Side-chain choices in a minibinder for a CFA20 domain

The target is a CFA20 domain-containing protein from Saprolegniaceae.

Target sequence: MPATFEEPDEDADDPQMFEHKLIEPILPCRDPVGEKGVLSLHAHPAVRVAMAECLQLGGENDVRILHDVDVDEPVLELVGPETRLVLHTSNVMRYLVLFVKNLDAFFTFELELLDTKREYRTLTITNARSLARVNASHCQMPLALGKGWQYLCMDLQSIVLEAFGTQHVSTVQLRILATCRLLRVFFQDVRYSDAELPPDLSLLEGN

Starting binder sequence: DMWRDERFSPRGFLEALHFENFGDRDPSRPSEAQLREIIRAVYGEDPDGPRELSEEEVEEYLAEMLEFFRELAER

In silico complex, binder last:
């Protein structure tokens, strides 16, 4: 009987196989060249567009970059009834995370999603209403925040299933409206702890 | 397009929109008082106006929310 060799299990002891994390950072924006870390808030493409739009709109509409004493770093502040930050993406992550400051004012954000029936659906999440309402293409969902800075994690698949009876495939747009302050915005595939996040998204360690 | 009202259970609401206080980079779970305020804000309205929640409803909803946070802490 000929001698045989068993091939080793090449993946059994590779520690990198157990540490892959799927995160889509939105705010701050990663540097497009990959070597420089993150863009400043002033250089963020969506912030620049929103600022330009606010200049054309006038009135109270504004996107500001300012120091927030509670988190001790620069943040975005959105004010005015027509102000919006439009964030284009194409990702399949189940969860959206916002680190947002409640300024004791109405706050709204919206998502455009694609589902398993190849339908585009709109989610509107707002503390300006108390009841969820749903039609064939739109879910309006209440939001209740505590005071000050809030961690908010949305389970997009749970919302899509409850509202439309389908499964979430991807997110194609996030719109954040006034009035609020923003520190971090990102998508993730599972609920990561702060310690599991990359340094540019982590909140508990100093910058 | 016909709209229908949708009311998430307290657990379903927290599953969909999990939130925590995070001021001064010191995370804390919502207090019972905060959860009671949220319950009244989310469930104290109907399309026709304010809905009075009984104390039994508030306590039942609060118990469900507290169980969600207890289970989350075990992970």
């Amino acid at each position: 009987m000929p001698a045989t060799f068993e091939e080793p299990d090449e993946d059994a002891d590779d520690p990198q196989m157990f540490e892959h994390k799927l995160i889509e950072p939105i705010l701050p924006c990663r540097d497009p060249v990959g070597e420089k870390g993150v863009l400043s808030l002033h250089a963020h493409p969506a912030v620049r567009v929103a600022m330009a739009e606010c200049l054309q709109l006038g009135g109270e509409n504004d996107v500001r970059i300012l120091h927030d004493v509670d988190v001790d770093e620069p943040v975005l502040e959105l004010v005015g009834p027509e102000t919006r930050l439009v964030l284009h993406t194409s990702n399949v992550m189940r969860y959206l995370v916002l680190f947002v400051k409640n300024l004791d004012a109405f706050f709204t954000f919206e998502l455009e999603l694609l589902d398993t029936k190849r339908e585009y659906r709109t989610l509107t999440i707002t503390n300006a209403r108390s009841l969820a309402r749903v039609n064939a293409s739109h879910c309006q969902m209440p939001l209740a925040l505590g005071k000050g800075w809030q961690y908010l994690c949305m389970d997009l698949q749970s919302i899509v299933l409850e509202a439309f009876g389908t499964q979430h495939v991807s997110t194609v747009q996030l719109r954040i409206l006034a009035t609020c302050r923003l520190l971090r915005v990102f998508f993730q595939d599972v609920r990561y702890s702060d310690a599991e996040l990359p340094p540019d998204l982590s909140l508990l360690e100093g910058n | 397009d016909m709209w229908r009202d949708e009311r998430f259970s307290p657990r379903g609401f927290l599953e969909a929109l999990h939130f925590e206080n995070f001021g001064d980079r010191d995370p804390s779970r919502p207090s019972e008082a905060q959860l009671r305020e949220i319950i009244r804000a989310v469930y104290g309205e109907d399309p026709d106006g304010p809905r009075e929640l009984s104390e039994e409803e508030v306590e039942e909803y609060l118990a469900e929310m507290l169980e969600f946070f207890r289970e989350l802490a075990e992970r």

Every structure and binding outcome here comes from prediction, and none has been measured.

Q: Would you keep or drop a binder with valine in place of Phe13?

A: Drop it; predicted binding suffers badly. Phe13, in the binder's first helix, rests against target Met141 and Pro142. With valine, no reliable complex emerges, perhaps because it is too short to cover them.

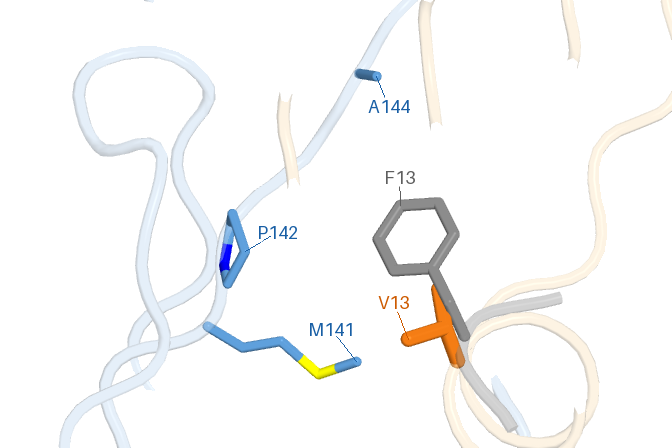
Valine (new, orange) in place of binder Phe13 (old, gray), with target Met141, Pro142 and Ala144 (blue). Here and below, any dashes link polar atoms that lie close in one sampled model; the text follows the consensus of the predictions, so the two can differ.

Q: What is the expected outcome of valine in place of Glu6?

A: Probably much improved binding. This first-strand position keeps its backbone hydrogen bond to target Ala132 and its packing against Ala132, Val134 and Glu162. It no longer puts a negative charge beside Glu162, which likely relieves repulsion. This variant becomes the parent sequence, the basis for further mutations and comparisons.

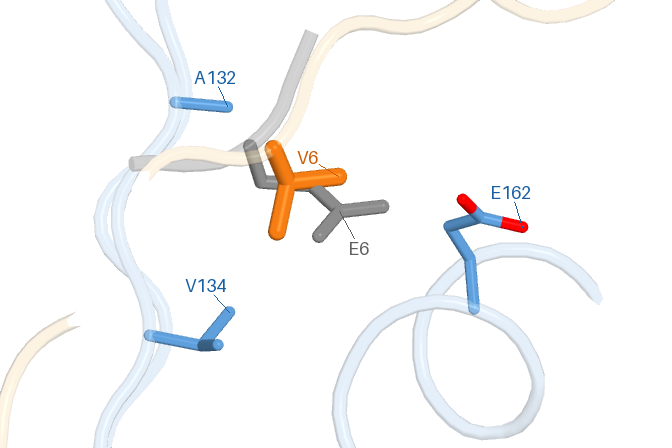
Valine in place of binder Glu6, with target Ala132, Val134 and Glu162.

Q: Is leucine in place of His18 harmful or helpful?

A: Neither, by prediction, so the parent sequence stays. Both residues pair the binder's second strand with the backbone of target Cys153, while side-chain contact shifts from target Tyr151 to Arg191, apparently an even trade.

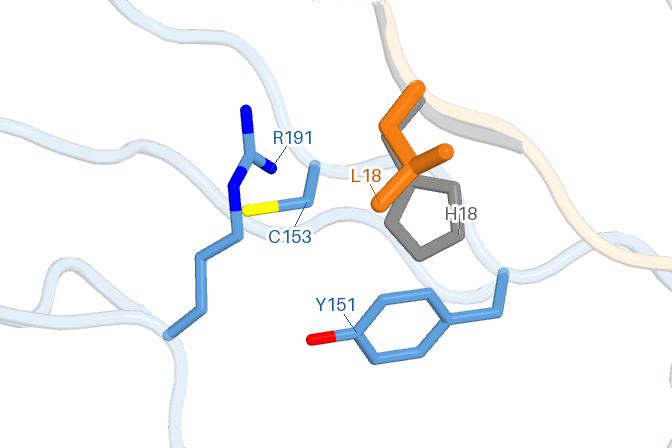
Leucine in place of binder His18, with target Tyr151, Cys153 and Arg191.

Q: Would you keep or drop histidine in place of Leu17?

A: Drop it; modelled binding suffers. This second-strand leucine nestles among target Ile125, Met141, Leu152 and Met154. Histidine exchanges Ile125 for target Leu143 and hydrogen-bonds to the Ala144 backbone, but its polar ring probably suits these oily surroundings poorly.

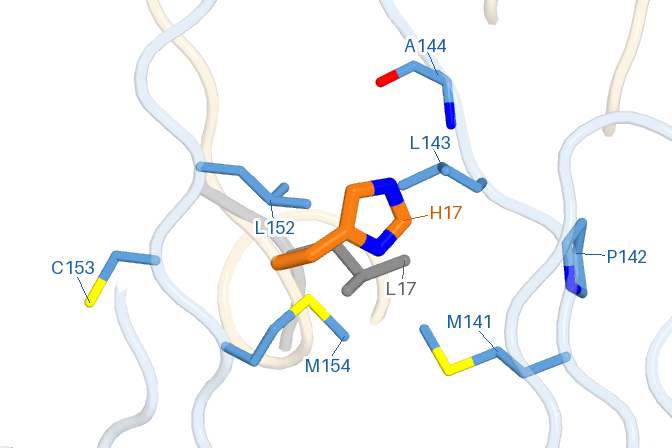
Histidine in place of binder Leu17, with target Met141, Leu143, Ala144, Leu152 and Met154.

Q: What should we expect from tyrosine in place of Phe22 with alanine in place of Pro47?

A: Binding is predicted to be about unchanged, and neither loop mutation is kept. Tyrosine retains phenylalanine's contacts with target Phe99, Trp149 and Leu203 but loses Gln150 and Leu204. Either residue at binder position 47 only grazes target Leu131.

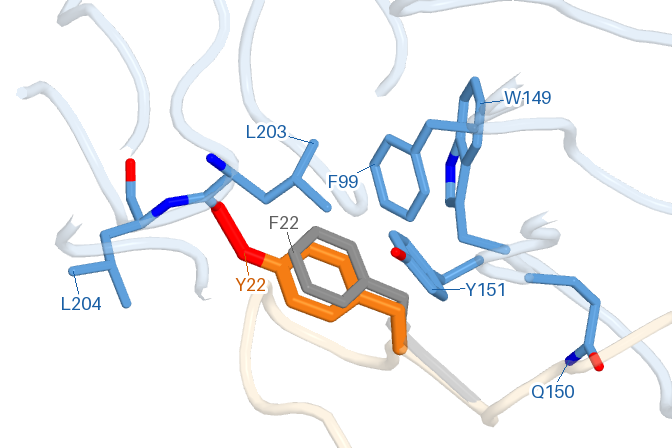
Tyrosine in place of binder Phe22, with target Phe99, Trp149, Leu203 and Leu204.

Q: Is proline in place of Phe13, with phenylalanine in place of Glu15, harmful or helpful?

A: Very harmful, the prediction says, and both are discarded. Phe13 lay against target Met141 and Pro142, and the Glu15 backbone hydrogen-bonded to target Arg191. The binder now lacks a convincing placement. Proline removes the ring and may distort the first helix, though either mutation could be responsible.

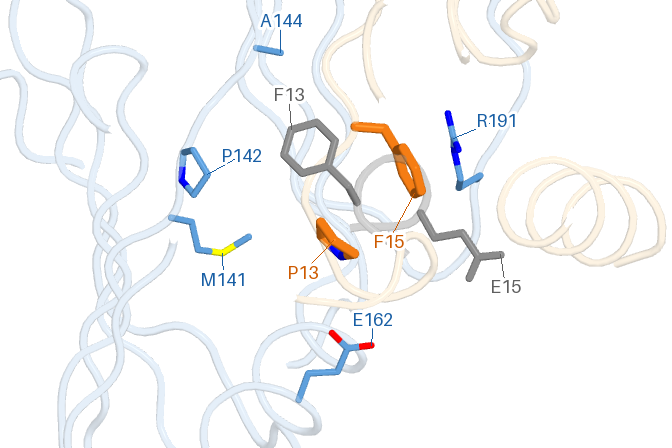
Proline and phenylalanine in place of binder Phe13 and Glu15, with target Met141, Pro142 and Arg191.

Q: Would you keep or drop glutamine in place of Trp3 with tryptophan in place of Ala16?

A: Drop them; computed binding falls sharply, leaving no trustworthy complex. From its loop, Trp3 covered target Arg133, Val134, Asn135, His138 and Gln140, while Ala16, in the first helix, sat against target Ile159. Both lost packing and new crowding are plausible causes.

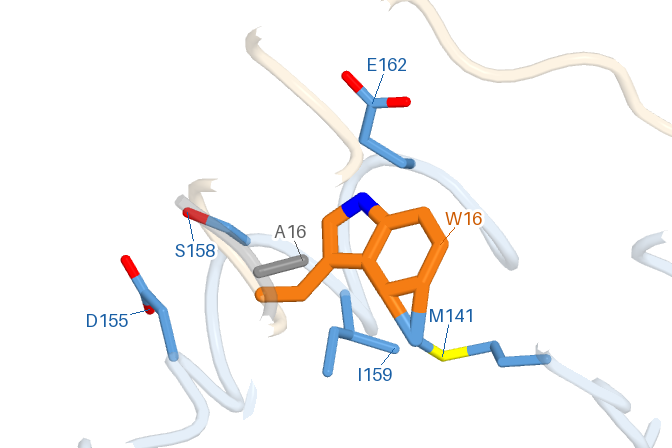
Tryptophan in place of binder Ala16, with target Met141, Asp155 and Ile159.

Q: What is the expected outcome of glutamine in place of Arg4 with tyrosine in place of His18?

A: Probably improved binding, and both enter the parent sequence. In the first strand, glutamine keeps backbone pairing with target Val134 but loses arginine's packing there and its hydrogen bond to target Ala163. Tyrosine preserves histidine's contacts and adds packing against target Cys153. The larger ring may help, but this round cannot divide the credit.

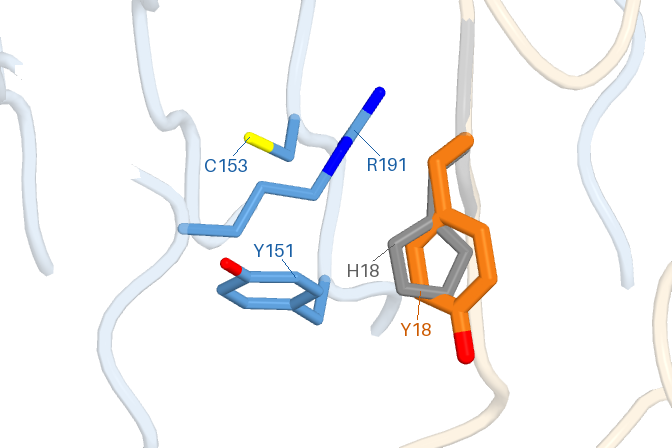
Tyrosine in place of binder His18, with target Tyr151, Cys153 and Arg191.

Q: Is serine in place of Gly23 harmful or helpful?

A: Neither, as modelled, so glycine stays. This loop position only brushes target Trp149, and serine finds no lasting partner on the target, so little seems to be at stake.

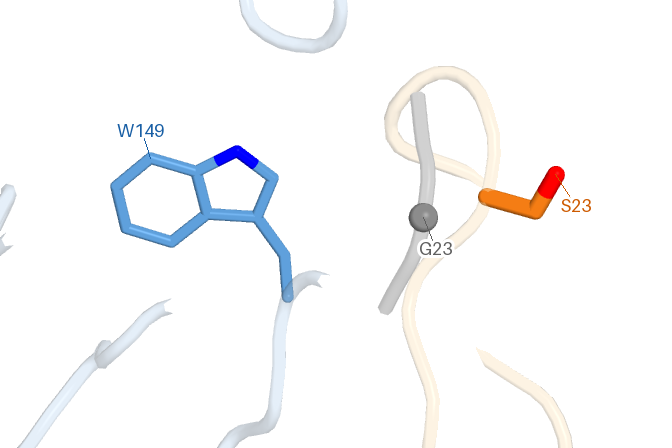
Serine in place of binder Gly23, with target Trp149.

Q: Would you keep or drop glutamine in place of Glu15?

A: Either way; predicted binding hardly shifts, and the parent sequence retains glutamate. Glutamine preserves the backbone hydrogen bond to target Arg191 and adds a hydrogen bond to target Asp155, without evident benefit.

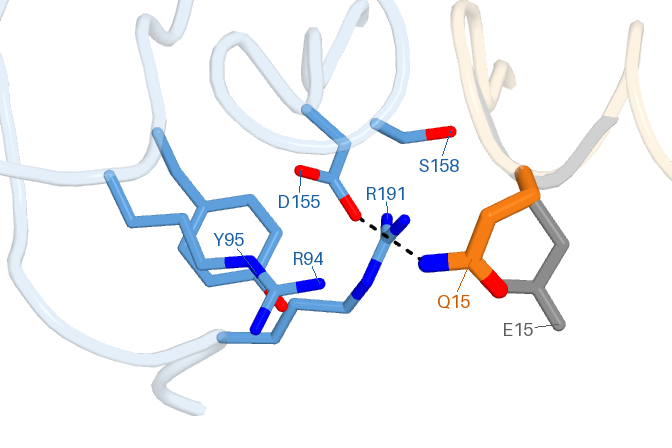
Glutamine in place of binder Glu15, with target Asp155 and Arg191.

Q: What should we expect from glutamate in place of Leu14 with threonine in place of Ala41?

A: Greatly diminished binding is predicted, so neither is kept. Leu14, in the first helix, scarcely met target Arg191, and Ala41, in the second, hydrogen-bonded through its backbone to target Ser130. These modest contacts do not explain why the variant has no dependable bound structure.

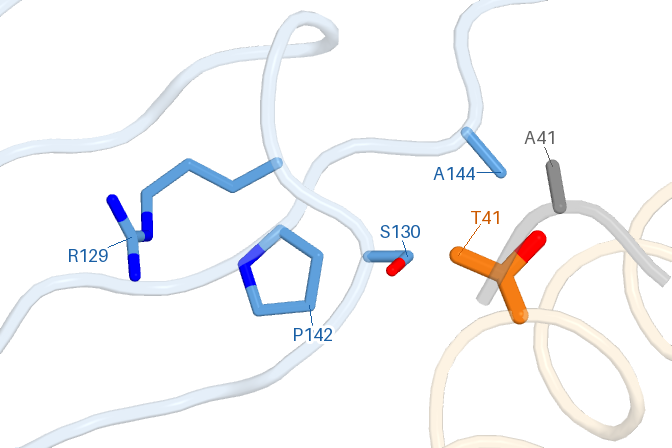
Threonine in place of binder Ala41, with target Arg129, Ser130, Pro142 and Ala144.

Q: Is valine in place of Tyr18 harmful or helpful?

A: Very harmful, by computation, so tyrosine stays. Backbone pairing survives, but packing moves from target Tyr151 and Cys153 to Arg191. Leucine made a similar move at no apparent cost relative to histidine, so the neighbouring position may matter too: here binder Leu17 loses target Ile125 and Leu152.

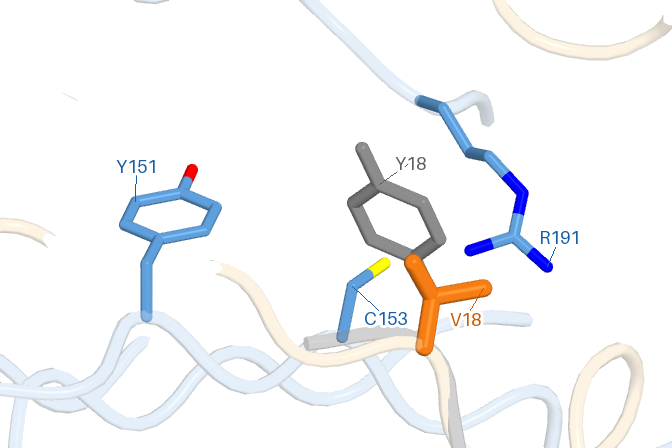
Valine in place of binder Tyr18, with target Tyr151, Cys153 and Arg191.

Q: Would you keep or drop leucine in place of Glu20?

A: Keep it; predicted binding improves, and it joins the parent sequence. Glutamate, in the second strand, offered target Tyr151 only a backbone hydrogen bond. Leucine keeps that bond and also leans on the tyrosine, probably a better match for its aromatic ring. Binder Phe19 gains contact with target Ala144 and Leu145, and binder Glu15 forms a salt bridge with target Arg191, though some packing elsewhere is lost.

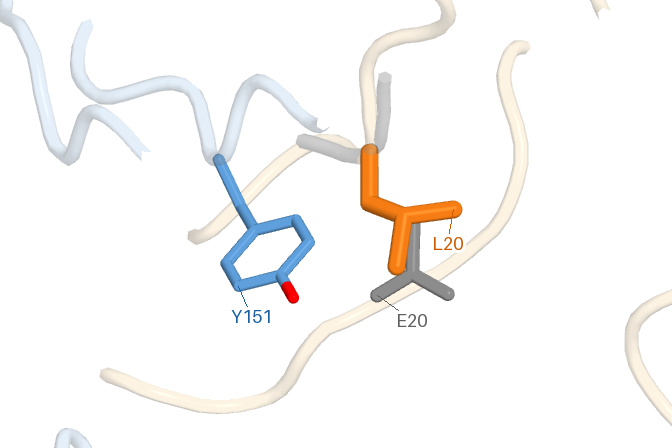
Leucine in place of binder Glu20, with target Tyr151.

Q: What is the expected outcome of tyrosine in place of Ala16?

A: Probably much diminished binding, so alanine remains. It tucks against target Met141 and Ile159 while pairing with the Asp155 backbone. Tyrosine yields no credible complex, suggesting that the chains run too close here for a ring.

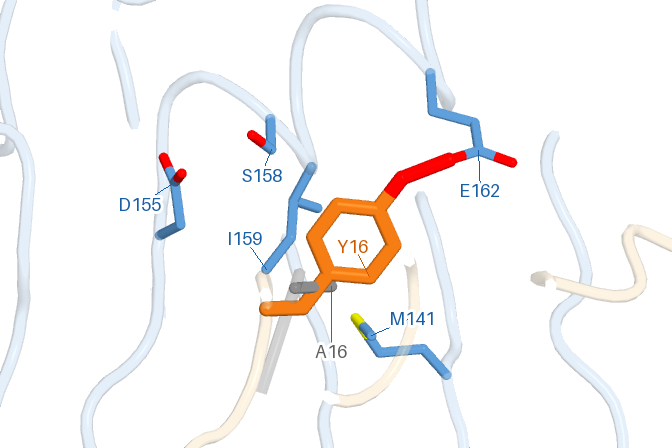
Tyrosine in place of binder Ala16, with target Met141, Asp155 and Ile159.

Q: Is isoleucine in place of Asp26 harmful or helpful?

A: Harmful, in the model, and it is set aside. This loop aspartate only skims target Leu204, and isoleucine holds no stable contact. The cost may be indirect, since binder Glu15 loses its salt bridge and binder Trp3 loses target Gln140.

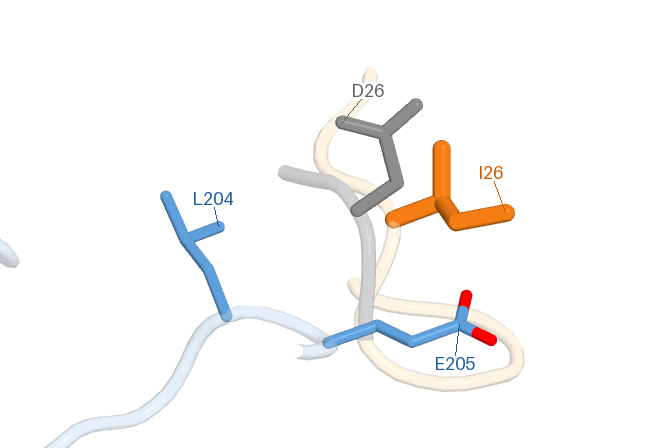
Isoleucine in place of binder Asp26, with target Leu204 and Glu205.

Q: Would you keep or drop lysine in place of Tyr18?

A: Drop it; computed binding suffers severely, and the binder's placement becomes uncertain. Flexible, charged lysine probably cannot reproduce the ring's fit against target Tyr151 and Cys153, and nearby target Arg191 may repel it.

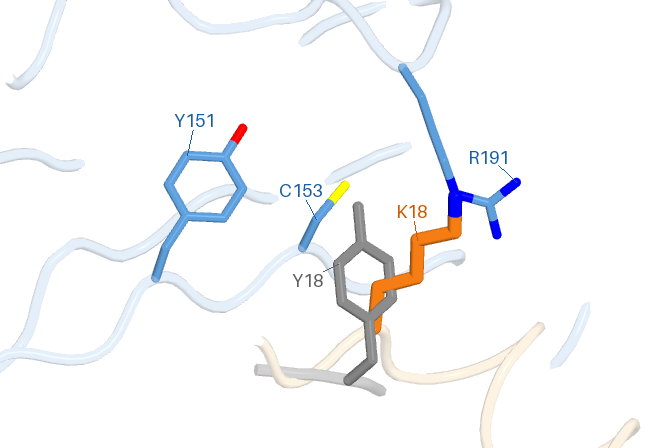
Lysine in place of binder Tyr18, with target Tyr151, Cys153 and Arg191.

Q: What should we expect from aspartate in place of Phe13?

A: Far weaker binding is predicted, with no reliable complex, so phenylalanine stays. In this parent sequence its ring covers target Met141, Pro142 and Ala144, a nonpolar patch ill suited to a charge. Since valine also fares badly, size seems to matter as well.

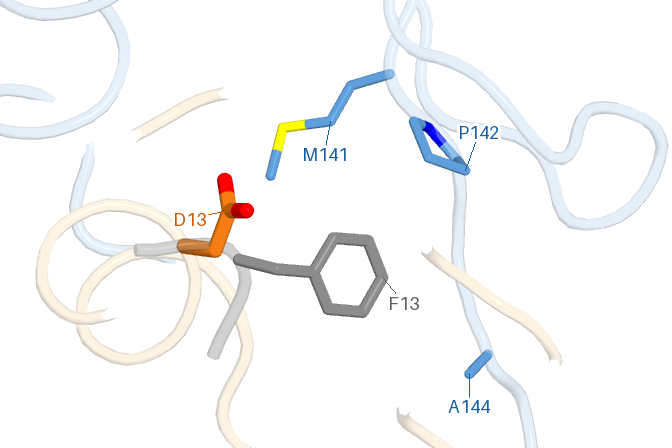
Aspartate in place of binder Phe13, with target Met141, Pro142 and Ala144.

Q: Is leucine in place of Ala16, with methionine in place of Arg25, harmful or helpful?

A: Very harmful, by prediction, and neither is kept. Leucine retains alanine's contacts and adds target Ser158. Arg25, in a loop, made a salt bridge with target Glu73 and hydrogen bonds to the Val71 and Leu203 backbones; methionine instead lies against target Tyr151, Leu203 and Leu204. Lost polar anchoring, extra bulk at binder position 16, or both may be responsible.

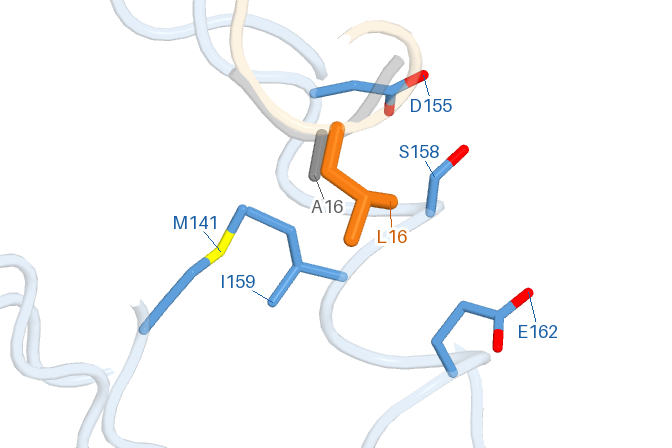
Leucine in place of binder Ala16, with target Met141, Asp155, Ser158 and Ile159.

The best design overall is predicted to bind far better than the start. It carries glutamine in place of Arg4, valine in place of Glu6, tyrosine in place of His18 and leucine in place of Glu20.

Final binder sequence: DMWQDVRFSPRGFLEALYFLNFGDRDPSRPSEAQLREIIRAVYGEDPDGPRELSEEEVEEYLAEMLEFFRELAER

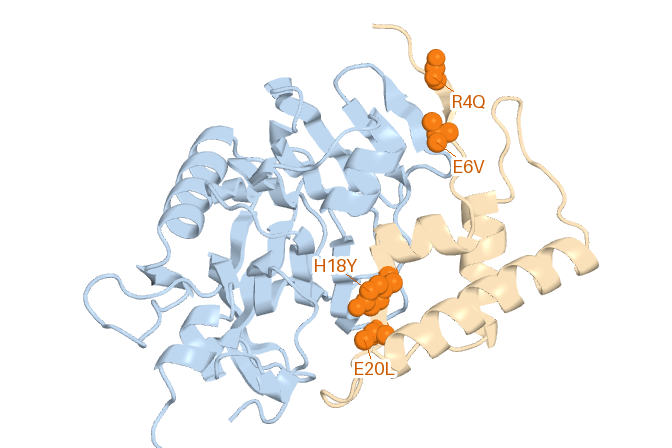
The final complex, with the target pale blue, the binder pale orange and the mutated side chains as orange spheres.

The predictions favor a binder whose strands pair with the target backbone at Ala132 and Val134 and at Tyr151 and Cys153. Along those binder strands, they prefer uncharged valine at 6, hydrophobic leucines at 17 and 20, and aromatic tyrosine at 18. The first helix does best with a large nonpolar ring at 13 and a small alanine at 16. Binder Trp3, Phe22 and Arg25 add aromatic and polar anchors from the loops, though none is tested alone.

The predictions argue against a negative charge facing target Glu162 and, in the binder, against a polar ring at 17, a small or charged residue at 13, valine or lysine at 18, isoleucine at 26, and bulk at 16.